# Side-chain requirements of a minibinder against PncC

A surface that mixes aliphatic side chains with charged and polar groups poses a double problem: a binder must cover the hydrocarbon closely without stranding the polar atoms away from water. Such a site lies on the target examined here, the bacterial nicotinamide-nucleotide amidohydrolase PncC. All structures and binding effects described below were predicted by computation, and none was measured.

Target sequence: MWKNIYTLSVAESCTGGLVQKLITDIPGSSNSFLGGVIAYSNALKKNLLNVSDTVLETEGAVSETCALQMAEGIKSLTKSTCSISITGIAGPDGGTAEKPVGTVCFGFIAAEKYWSKKQFFTGDREIIRIKAADFAILSLIQHLQGRNDN

Starting minibinder, 69 residues: MEEEIMTPEEVEKLAEKFLKRDKEFREQYEKLKKEAEKRGRTEFDWKMIAVLILLFLMYVPGEEEEEEQ

This is the structural model for those sequences.
């Protein structure tokens, strides 16, 4: 009898479903992965994931605060115990001096732990999206592995 | 410029730990490798290994069985 300790949900924006595709490429992933969304517009971040208007208007969609709200939203929507969110600027357009192309923010929830990351990736649009998806998966592994080693 | 994240080499080393200590992981790893080969994939890469590790960190391996009533 299999007993899941954790379940996972994912909310993507700039990665367009790459994280969820990497997870679902593995047969048996449905034992732990509950699903997710691609919240590609601010309206969907608000309506599906409960990202606040204030955060979108002040810090913007590409911000650690928005990423964390997206992670909280998908966790609540799916009833998972863990979640990953990704929002960023894959380019080639859309960057600013403050948030250049390649800026990607991540939200993570693992049981009672909540954290966020902000990364800058180099490369073209496809490479940035790939690097972001890889970072999301590896970051959660690193967190969960640290818990299991102790 | 950022926090250190696991490299592909570190993913492979972590998989070796799981292969040694966890029979269920080893069985799923070999099944995944054979399925990839059967579907014409020429490479079993570190990303598939990483996701397998992630999934195993989320459940208690070695207790999968169906109880009969």

The binder's third helix laid Val51, Leu54, Leu55, Leu57 and Met58 across a largely hydrophobic patch, while its Lys47 formed a salt bridge with target Asp134. Each mutant was made from, and compared with, the working design, meaning the best sequence up to that point. Residues belong to the binder unless assigned to the target.

## 1. L54R, Y59F and E65R

The mutant carrying L54R, Y59F and E65R, all in helix 3, ranked far lower than the starting design. It could not be placed reliably on the target. Leu54 had rested against target Leu140 and Ile141, and Tyr59 against target Asn4, while Glu65 had no stable partner. Burying arginine's charge among aliphatic groups was a plausible cause, although it was not tested alone.

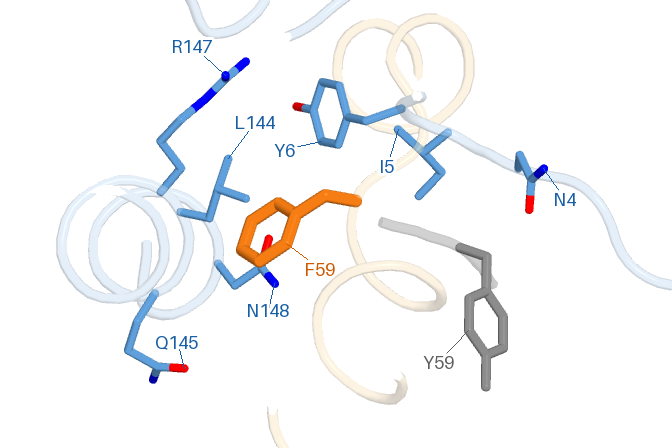
Y59F, with the mutant laid onto the earlier pose near target Asn4, Ile5 and Tyr6 (old side chain gray, new orange, target residues blue). These views use one predicted model apiece and draw its polar contacts as dashes; the discussion ignores those that don't recur across predictions.

## 2. M58Y, E63W and E64V

Introducing M58Y, E63W and E64V into helix 3 lowered the rank. Tyr58 retained methionine's contacts with target Tyr6, Leu8 and Cys82, but lost target Ser32 and Leu144 and the backbone hydrogen bonds to target Ile5 and Tyr6. A rigid ring may have fitted less well than a flexible chain. Trp63 reached target Ile5, and position 64 remained unengaged.

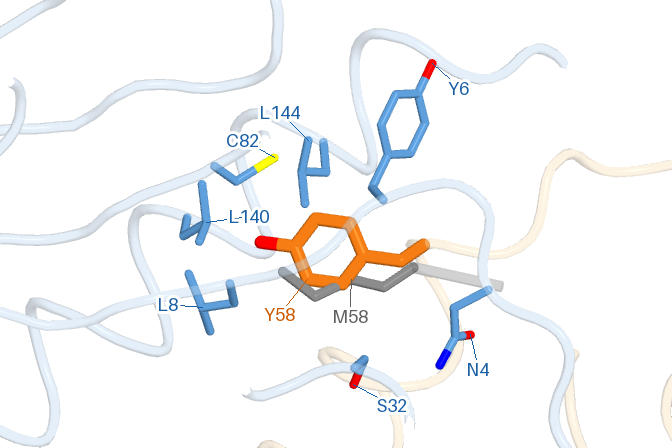
M58Y among target Tyr6, Leu8, Ser32, Cys82 and Leu144.

## 3. L32F, W46Y and V60A

With L32F, W46Y and V60A, the mutant ranked lower. Phe32 in helix 2 kept target Ile26 and added target Pro27. In helix 3, Tyr46 exchanged tryptophan's packing against target Asp134 and Leu138 for a hydrogen bond to that aspartate, and Ala60 only grazed target Ile5. The lost nonpolar coverage may have outweighed the gains.

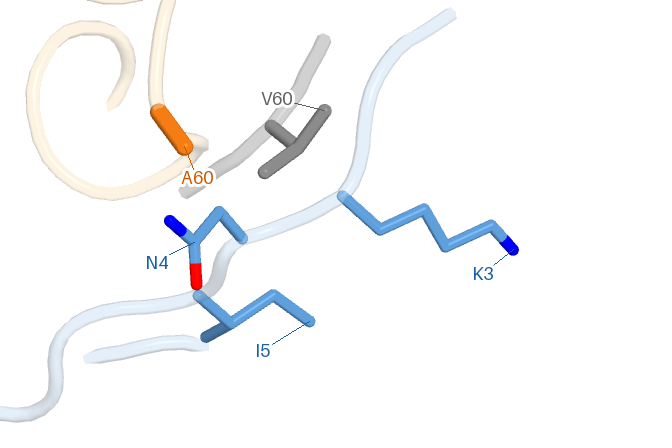
V60A, with the old binder laid onto the new pose, beside target Lys3, Asn4 and Ile5.

## 4. L54V, L57H and E65D

The combination of L54V, L57H and E65D ranked far lower, and the pose shifted. The shorter Val54 held target Ile141 but no longer target Leu140. His57 hydrogen-bonded to target Gln145 while giving up target Ile141, and Asp65 found no partner. Thinning the hydrophobic face on successive helical turns probably unseated it.

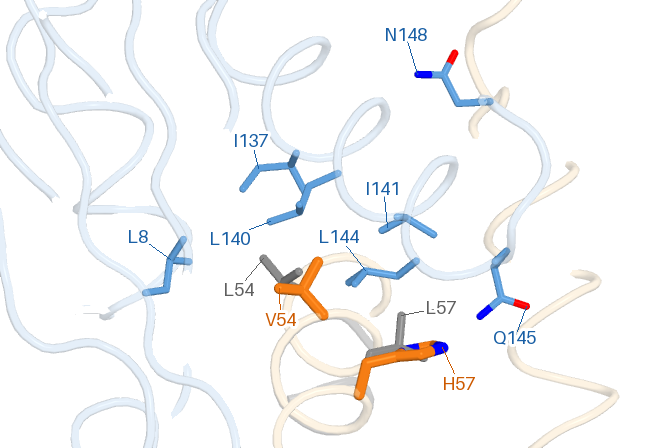
L57H and L54V facing target Leu140, Ile141, Leu144 and Gln145.

## 5. E2H, L32D and K47V

Substitutions E2H, L32D and K47V gave a lower rank. Position 2, in the N-terminal loop, left target Gln119, and Asp32 scarcely met target Ile26, which leucine had covered. Val47 still touched target Leu22 but could not form the salt bridge to target Asp134. Each change removed an interaction, so any could have contributed.

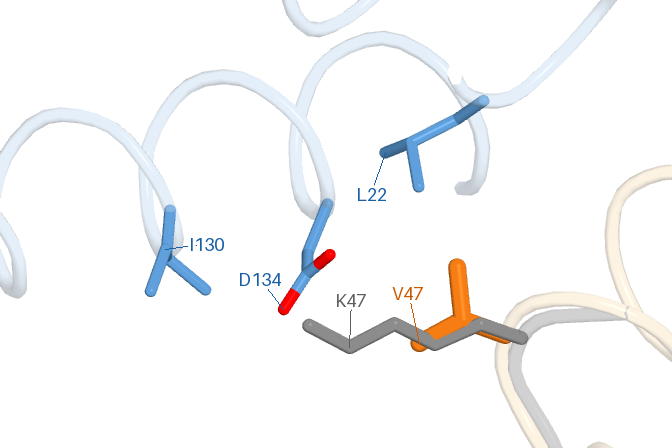
K47V beside target Leu22, Ile130 and Asp134.

## 6. K17Q, K47R and E64R

The mutant bearing K17Q, K47R and E64R ranked higher and became the working design. Arg47 preserved the salt bridge to target Asp134 and lay against target Ile130 instead of target Leu22. Arg64 gained target Met1, whereas Gln17 in helix 1 surrendered a salt bridge to target Asp149. Arginine's reach may have suited an acid bordered by hydrocarbon, but the gain belonged to the three substitutions jointly.

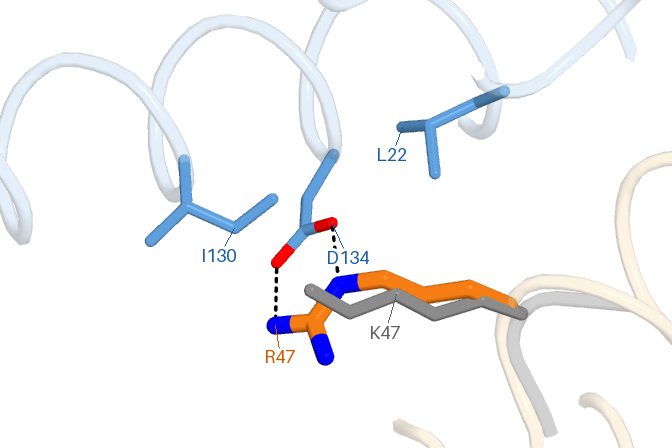
K47R beside target Leu22, Ile130 and Asp134.

## 7. Q28E, L54R and F56Y

Together, Q28E, L54R and F56Y ranked far lower than the new working design, and no dependable binding geometry emerged. Previously, Gln28 in helix 2 had skimmed target Pro27, and Phe56 had met target Trp2. Both mutants containing Arg54 thus lacked a defined pose, suggesting that the surface at target Leu140 and Ile141 accommodated charge poorly.

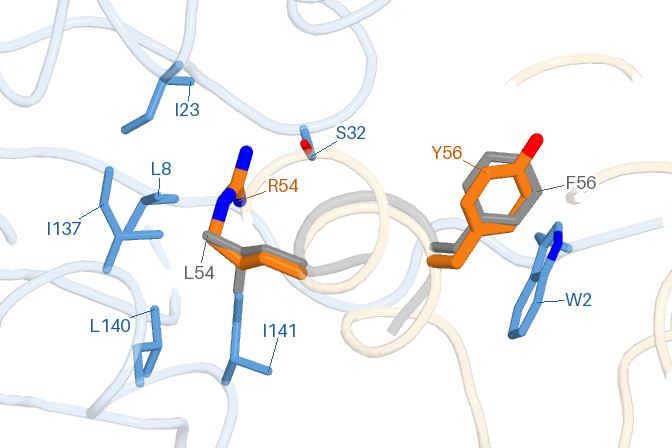
L54R and F56Y with target Trp2, Leu140 and Ile141.

## 8. F56Y, L57R and E65R

A lower rank followed from F56Y, L57R and E65R. Tyr56 lost target Trp2, and Arg65 merely brushed target Met1. Arg57 hydrogen-bonded to target Gln145 and the backbone of target Leu144, but abandoned target Ile141. As with histidine at this position, polar bonds apparently did not repay the lost hydrophobic contact.

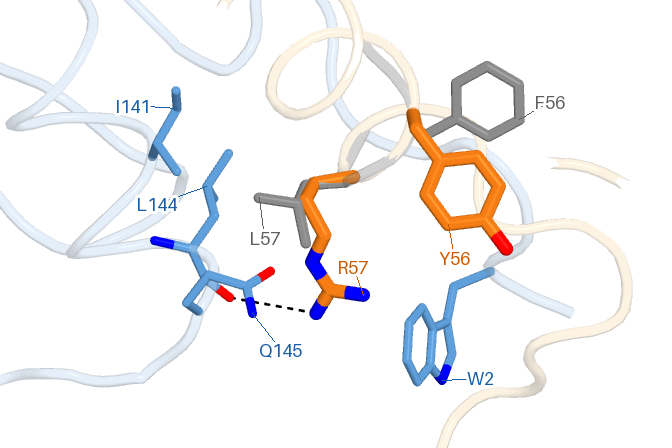
L57R and F56Y near target Trp2, Ile141, Leu144 and Gln145.

## 9. W46H, R47I and L57M

The W46H, R47I and L57M mutant ranked lower. The smaller His46 disengaged from target Asp134 and Leu138, and Ile47 set hydrocarbon against that aspartate in place of a countercharge. Met57 retained leucine's partners and added target Gln145, so the cost more likely arose at positions 46 and 47.

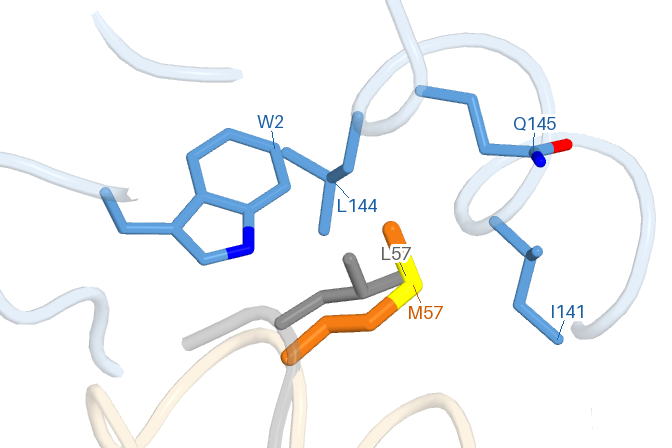
L57M with target Ile141, Leu144 and Gln145.

## 10. M58L, Y59F and E63K

Substituting M58L, Y59F and E63K left the rank about level, and the working design was retained. Leu58 preserved most of methionine's packing and the backbone hydrogen bond to target Tyr6, consistent with an aliphatic chain sufficing there. Phe59 lost contact with target Trp2 and Asn4 and a hydrogen bond to target Asn31. It settled against target Ile5, as did Lys63, perhaps compensating.

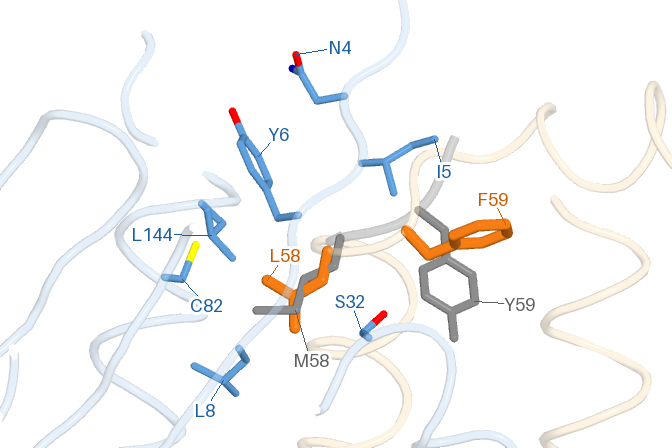
M58L and Y59F near target Ile5, Tyr6, Leu8 and Leu144.

## 11. E24Q, V60K and E63R

The mutant with E24Q, V60K and E63R ranked about the same and was not adopted. Gln24 in helix 2 left target Trp2. Lys60 lost both valine's contact with target Ile5 and its backbone hydrogen bond to target Lys3, while Arg63 stayed marginal. The contacts did not explain why these losses cost so little.

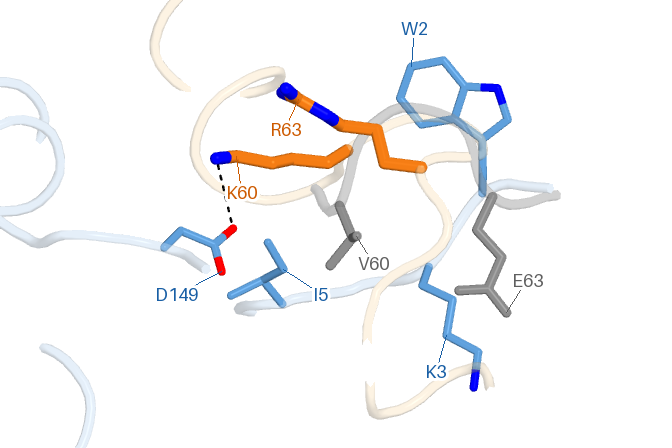
V60K and E63R near target Trp2, Lys3 and Ile5.

## 12. E35D, I53Y and E67L

Combining E35D, I53Y and E67L produced a lower-ranking mutant. Tyr53 in helix 3 engaged target Ile141 more fully than isoleucine had and hydrogen-bonded to target Gln145. Positions 35 and 67 had no lasting target contact before or after. The visible changes were gains, leaving the decline unexplained.

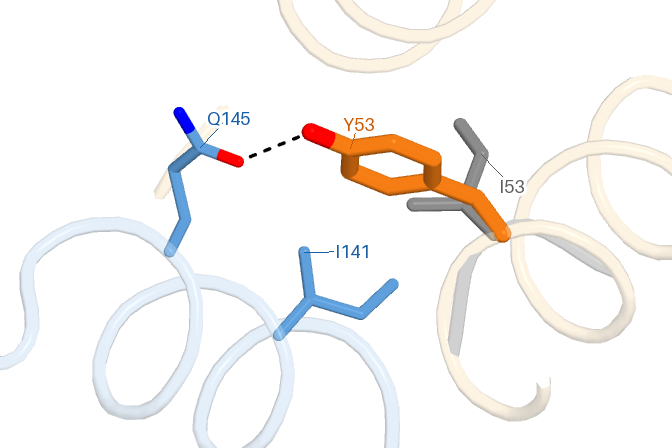
I53Y beside target Ile141 and Gln145.

## 13. L32R, E35Q and L55I

After L32R, E35Q and L55I, the design ranked lower. Arg32 kept target Ile26 and hydrogen-bonded to the backbone of target Pro27, while Gln35 remained free. Ile55 retained target Ile26 and Ser29. These contacts offered no clear cause, though a β-branched residue within helix 3 or a charge beside hydrocarbon could have been unfavorable.

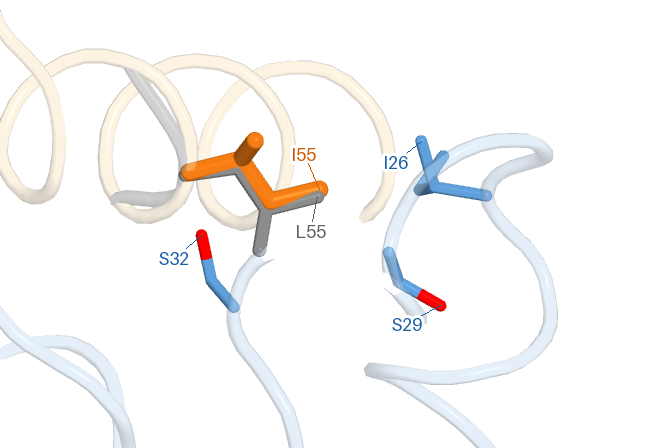
L55I beside target Ile26, Ser29 and Ser32.

## 14. V11Y, L54M and Y59L

The set V11Y, L54M and Y59L ranked far lower. Met54 kept leucine's partners and extended to target Leu8 and Ile23, but Leu59 forfeited tyrosine's packing and its hydrogen bond to target Asn31. Tyr11 in helix 1 only skirted target Leu138, which Trp46 now left. Added bulk at position 11 or 54 may have disturbed neighboring contacts.

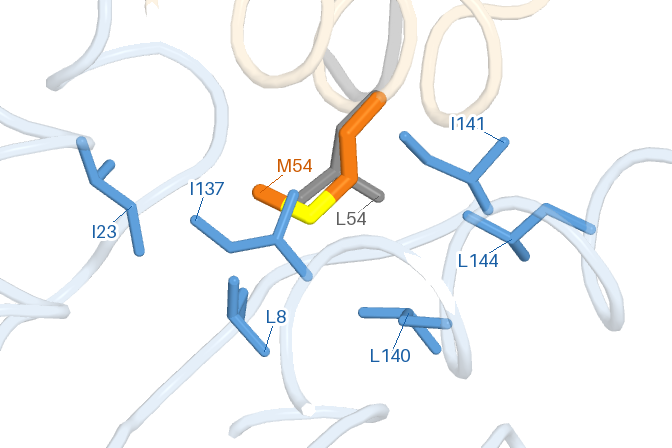
L54M among target Leu8, Ile23, Leu140 and Ile141.

## 15. V11P, L57I and Y59F

With V11P, L57I and Y59F, the rank was far lower. Pro11 met target Leu138, but proline lacks a backbone amide hydrogen and may have distorted helix 1. Ile57 lost target Ile141, and Phe59 touched target Asn31 without hydrogen bonding. Because Y59F had been tolerated in mutant 10, the other substitutions seemed likelier causes.

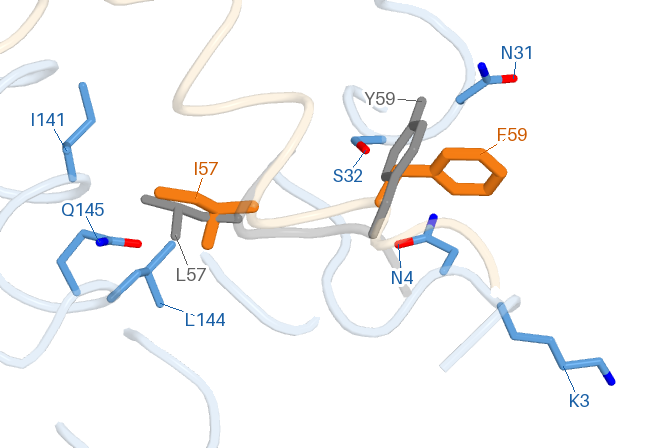
Y59F and L57I near target Asn31, Ile141, Leu144 and Gln145.

## 16. I5P, P61V and E63K

The mutant carrying I5P, P61V and E63K ranked higher and replaced the working design. Pro5, in the loop, kept target Phe135 but released target Leu138 and Ser139. Whereas Pro61 had hardly reached the target, Val61 nestled against target Tyr6, Leu144, Arg147 and Asn148. Lys63 remained peripheral. Elsewhere, Phe25 and Gln28 gained target Trp2, and Met58 lost its backbone hydrogen bond to target Tyr6. Removing proline may have regularized helix 3 and extended its hydrophobic face, although no mutant isolated this effect.

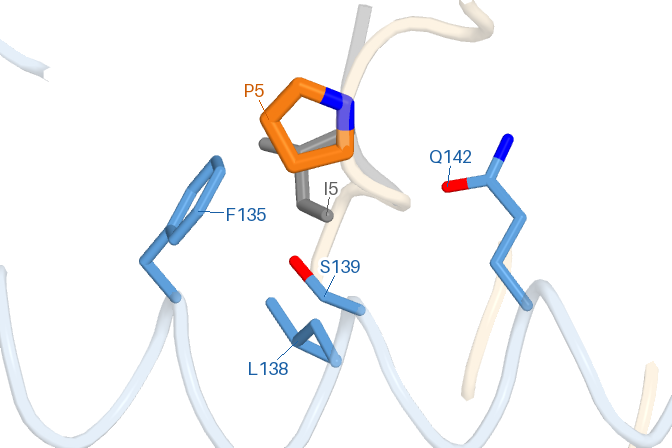
I5P beside target Phe135, Leu138 and Ser139.

## 17. E24R, A50P and F56A

Substitutions E24R, A50P and F56A ranked lower than this working design. Arg24 still met target Trp2, but Ala56 did not, and Phe25 and Gln28 also withdrew from that indole. Pro50, like alanine, lay only loosely near target Ile137 and Ile141. Uncovering the tryptophan and straining helix 3 with proline were both plausible costs.

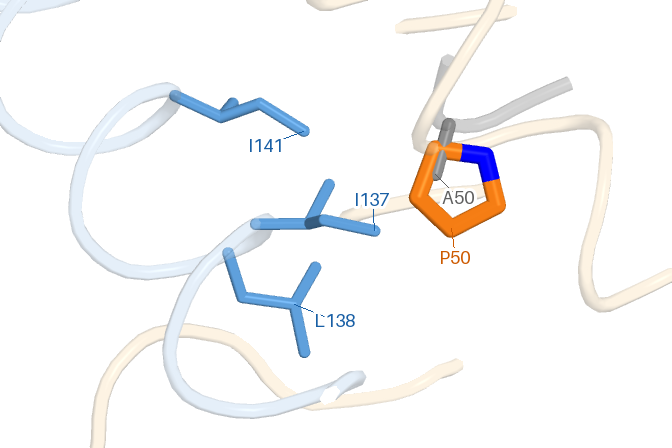
A50P near target Ile137, Leu138 and Ile141.

## 18. L14F, F25Y and F56R

The L14F, F25Y and F56R mutant ranked far lower. Phe14 in helix 1 kept target Gln145 and gained target Ile141, which Met6 lost. Neither Tyr25 nor Arg56 held target Trp2, and Leu52 left it too. More polar side chains may have dismantled the largely nonpolar enclosure around this ring.

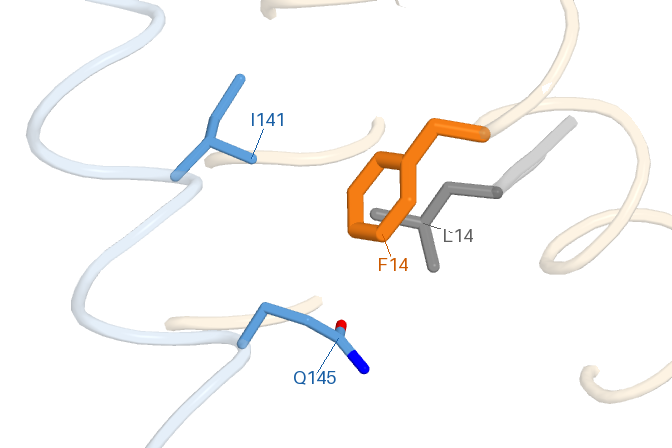
L14F beside target Ile141 and Gln145.

## The resulting design and the preferences of the site

The best design was mutant 16, which carried I5P, K17Q, K47R, P61V, E63K and E64R. It ranked far higher than the start, and its interface was confidently predicted.

Final sequence: MEEEPMTPEEVEKLAEQFLKRDKEFREQYEKLKKEAEKRGRTEFDWRMIAVLILLFLMYVVGKREEEEQ

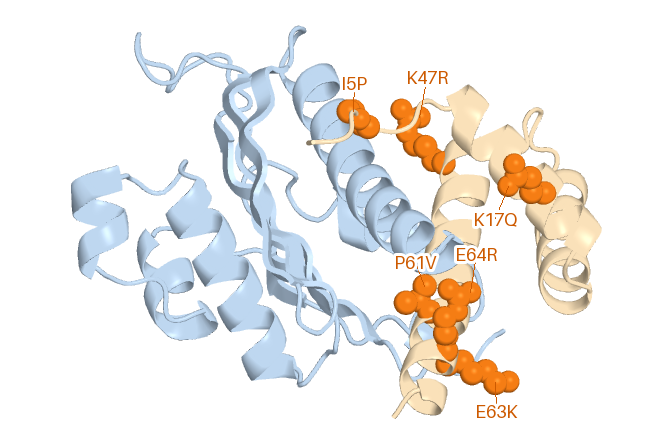
The whole final complex, with the target pale blue, the binder pale orange and side chains differing from the start as orange spheres.

Because substitutions always came in groups, individual preferences remained inferences. The predictions favored an aliphatic face on helix 3, with Leu54 against target Leu140 and Ile141, Leu57 against target Ile141 and Leu144, and Val51 and Leu55 over target Ile26. Methionine or leucine suited position 58, and Val61 extended this face toward target Tyr6 and Arg147.

On the flanks, they favored a cation at position 47 for target Asp134, the broad ring of Trp46 beside it, and Phe25, Leu52 and Phe56 around target Trp2. In the final model, Arg64 and Glu65 added polar bonds around target Arg147, while position 63 appeared to accept either charge.

The predictions argued against charged, polar or β-branched residues at positions 54 and 57, an uncharged residue at 47, tyrosine at 58, and proline at helical positions 11 and 50. They generally favored preserving hydrophobic coverage over trading it for new hydrogen bonds.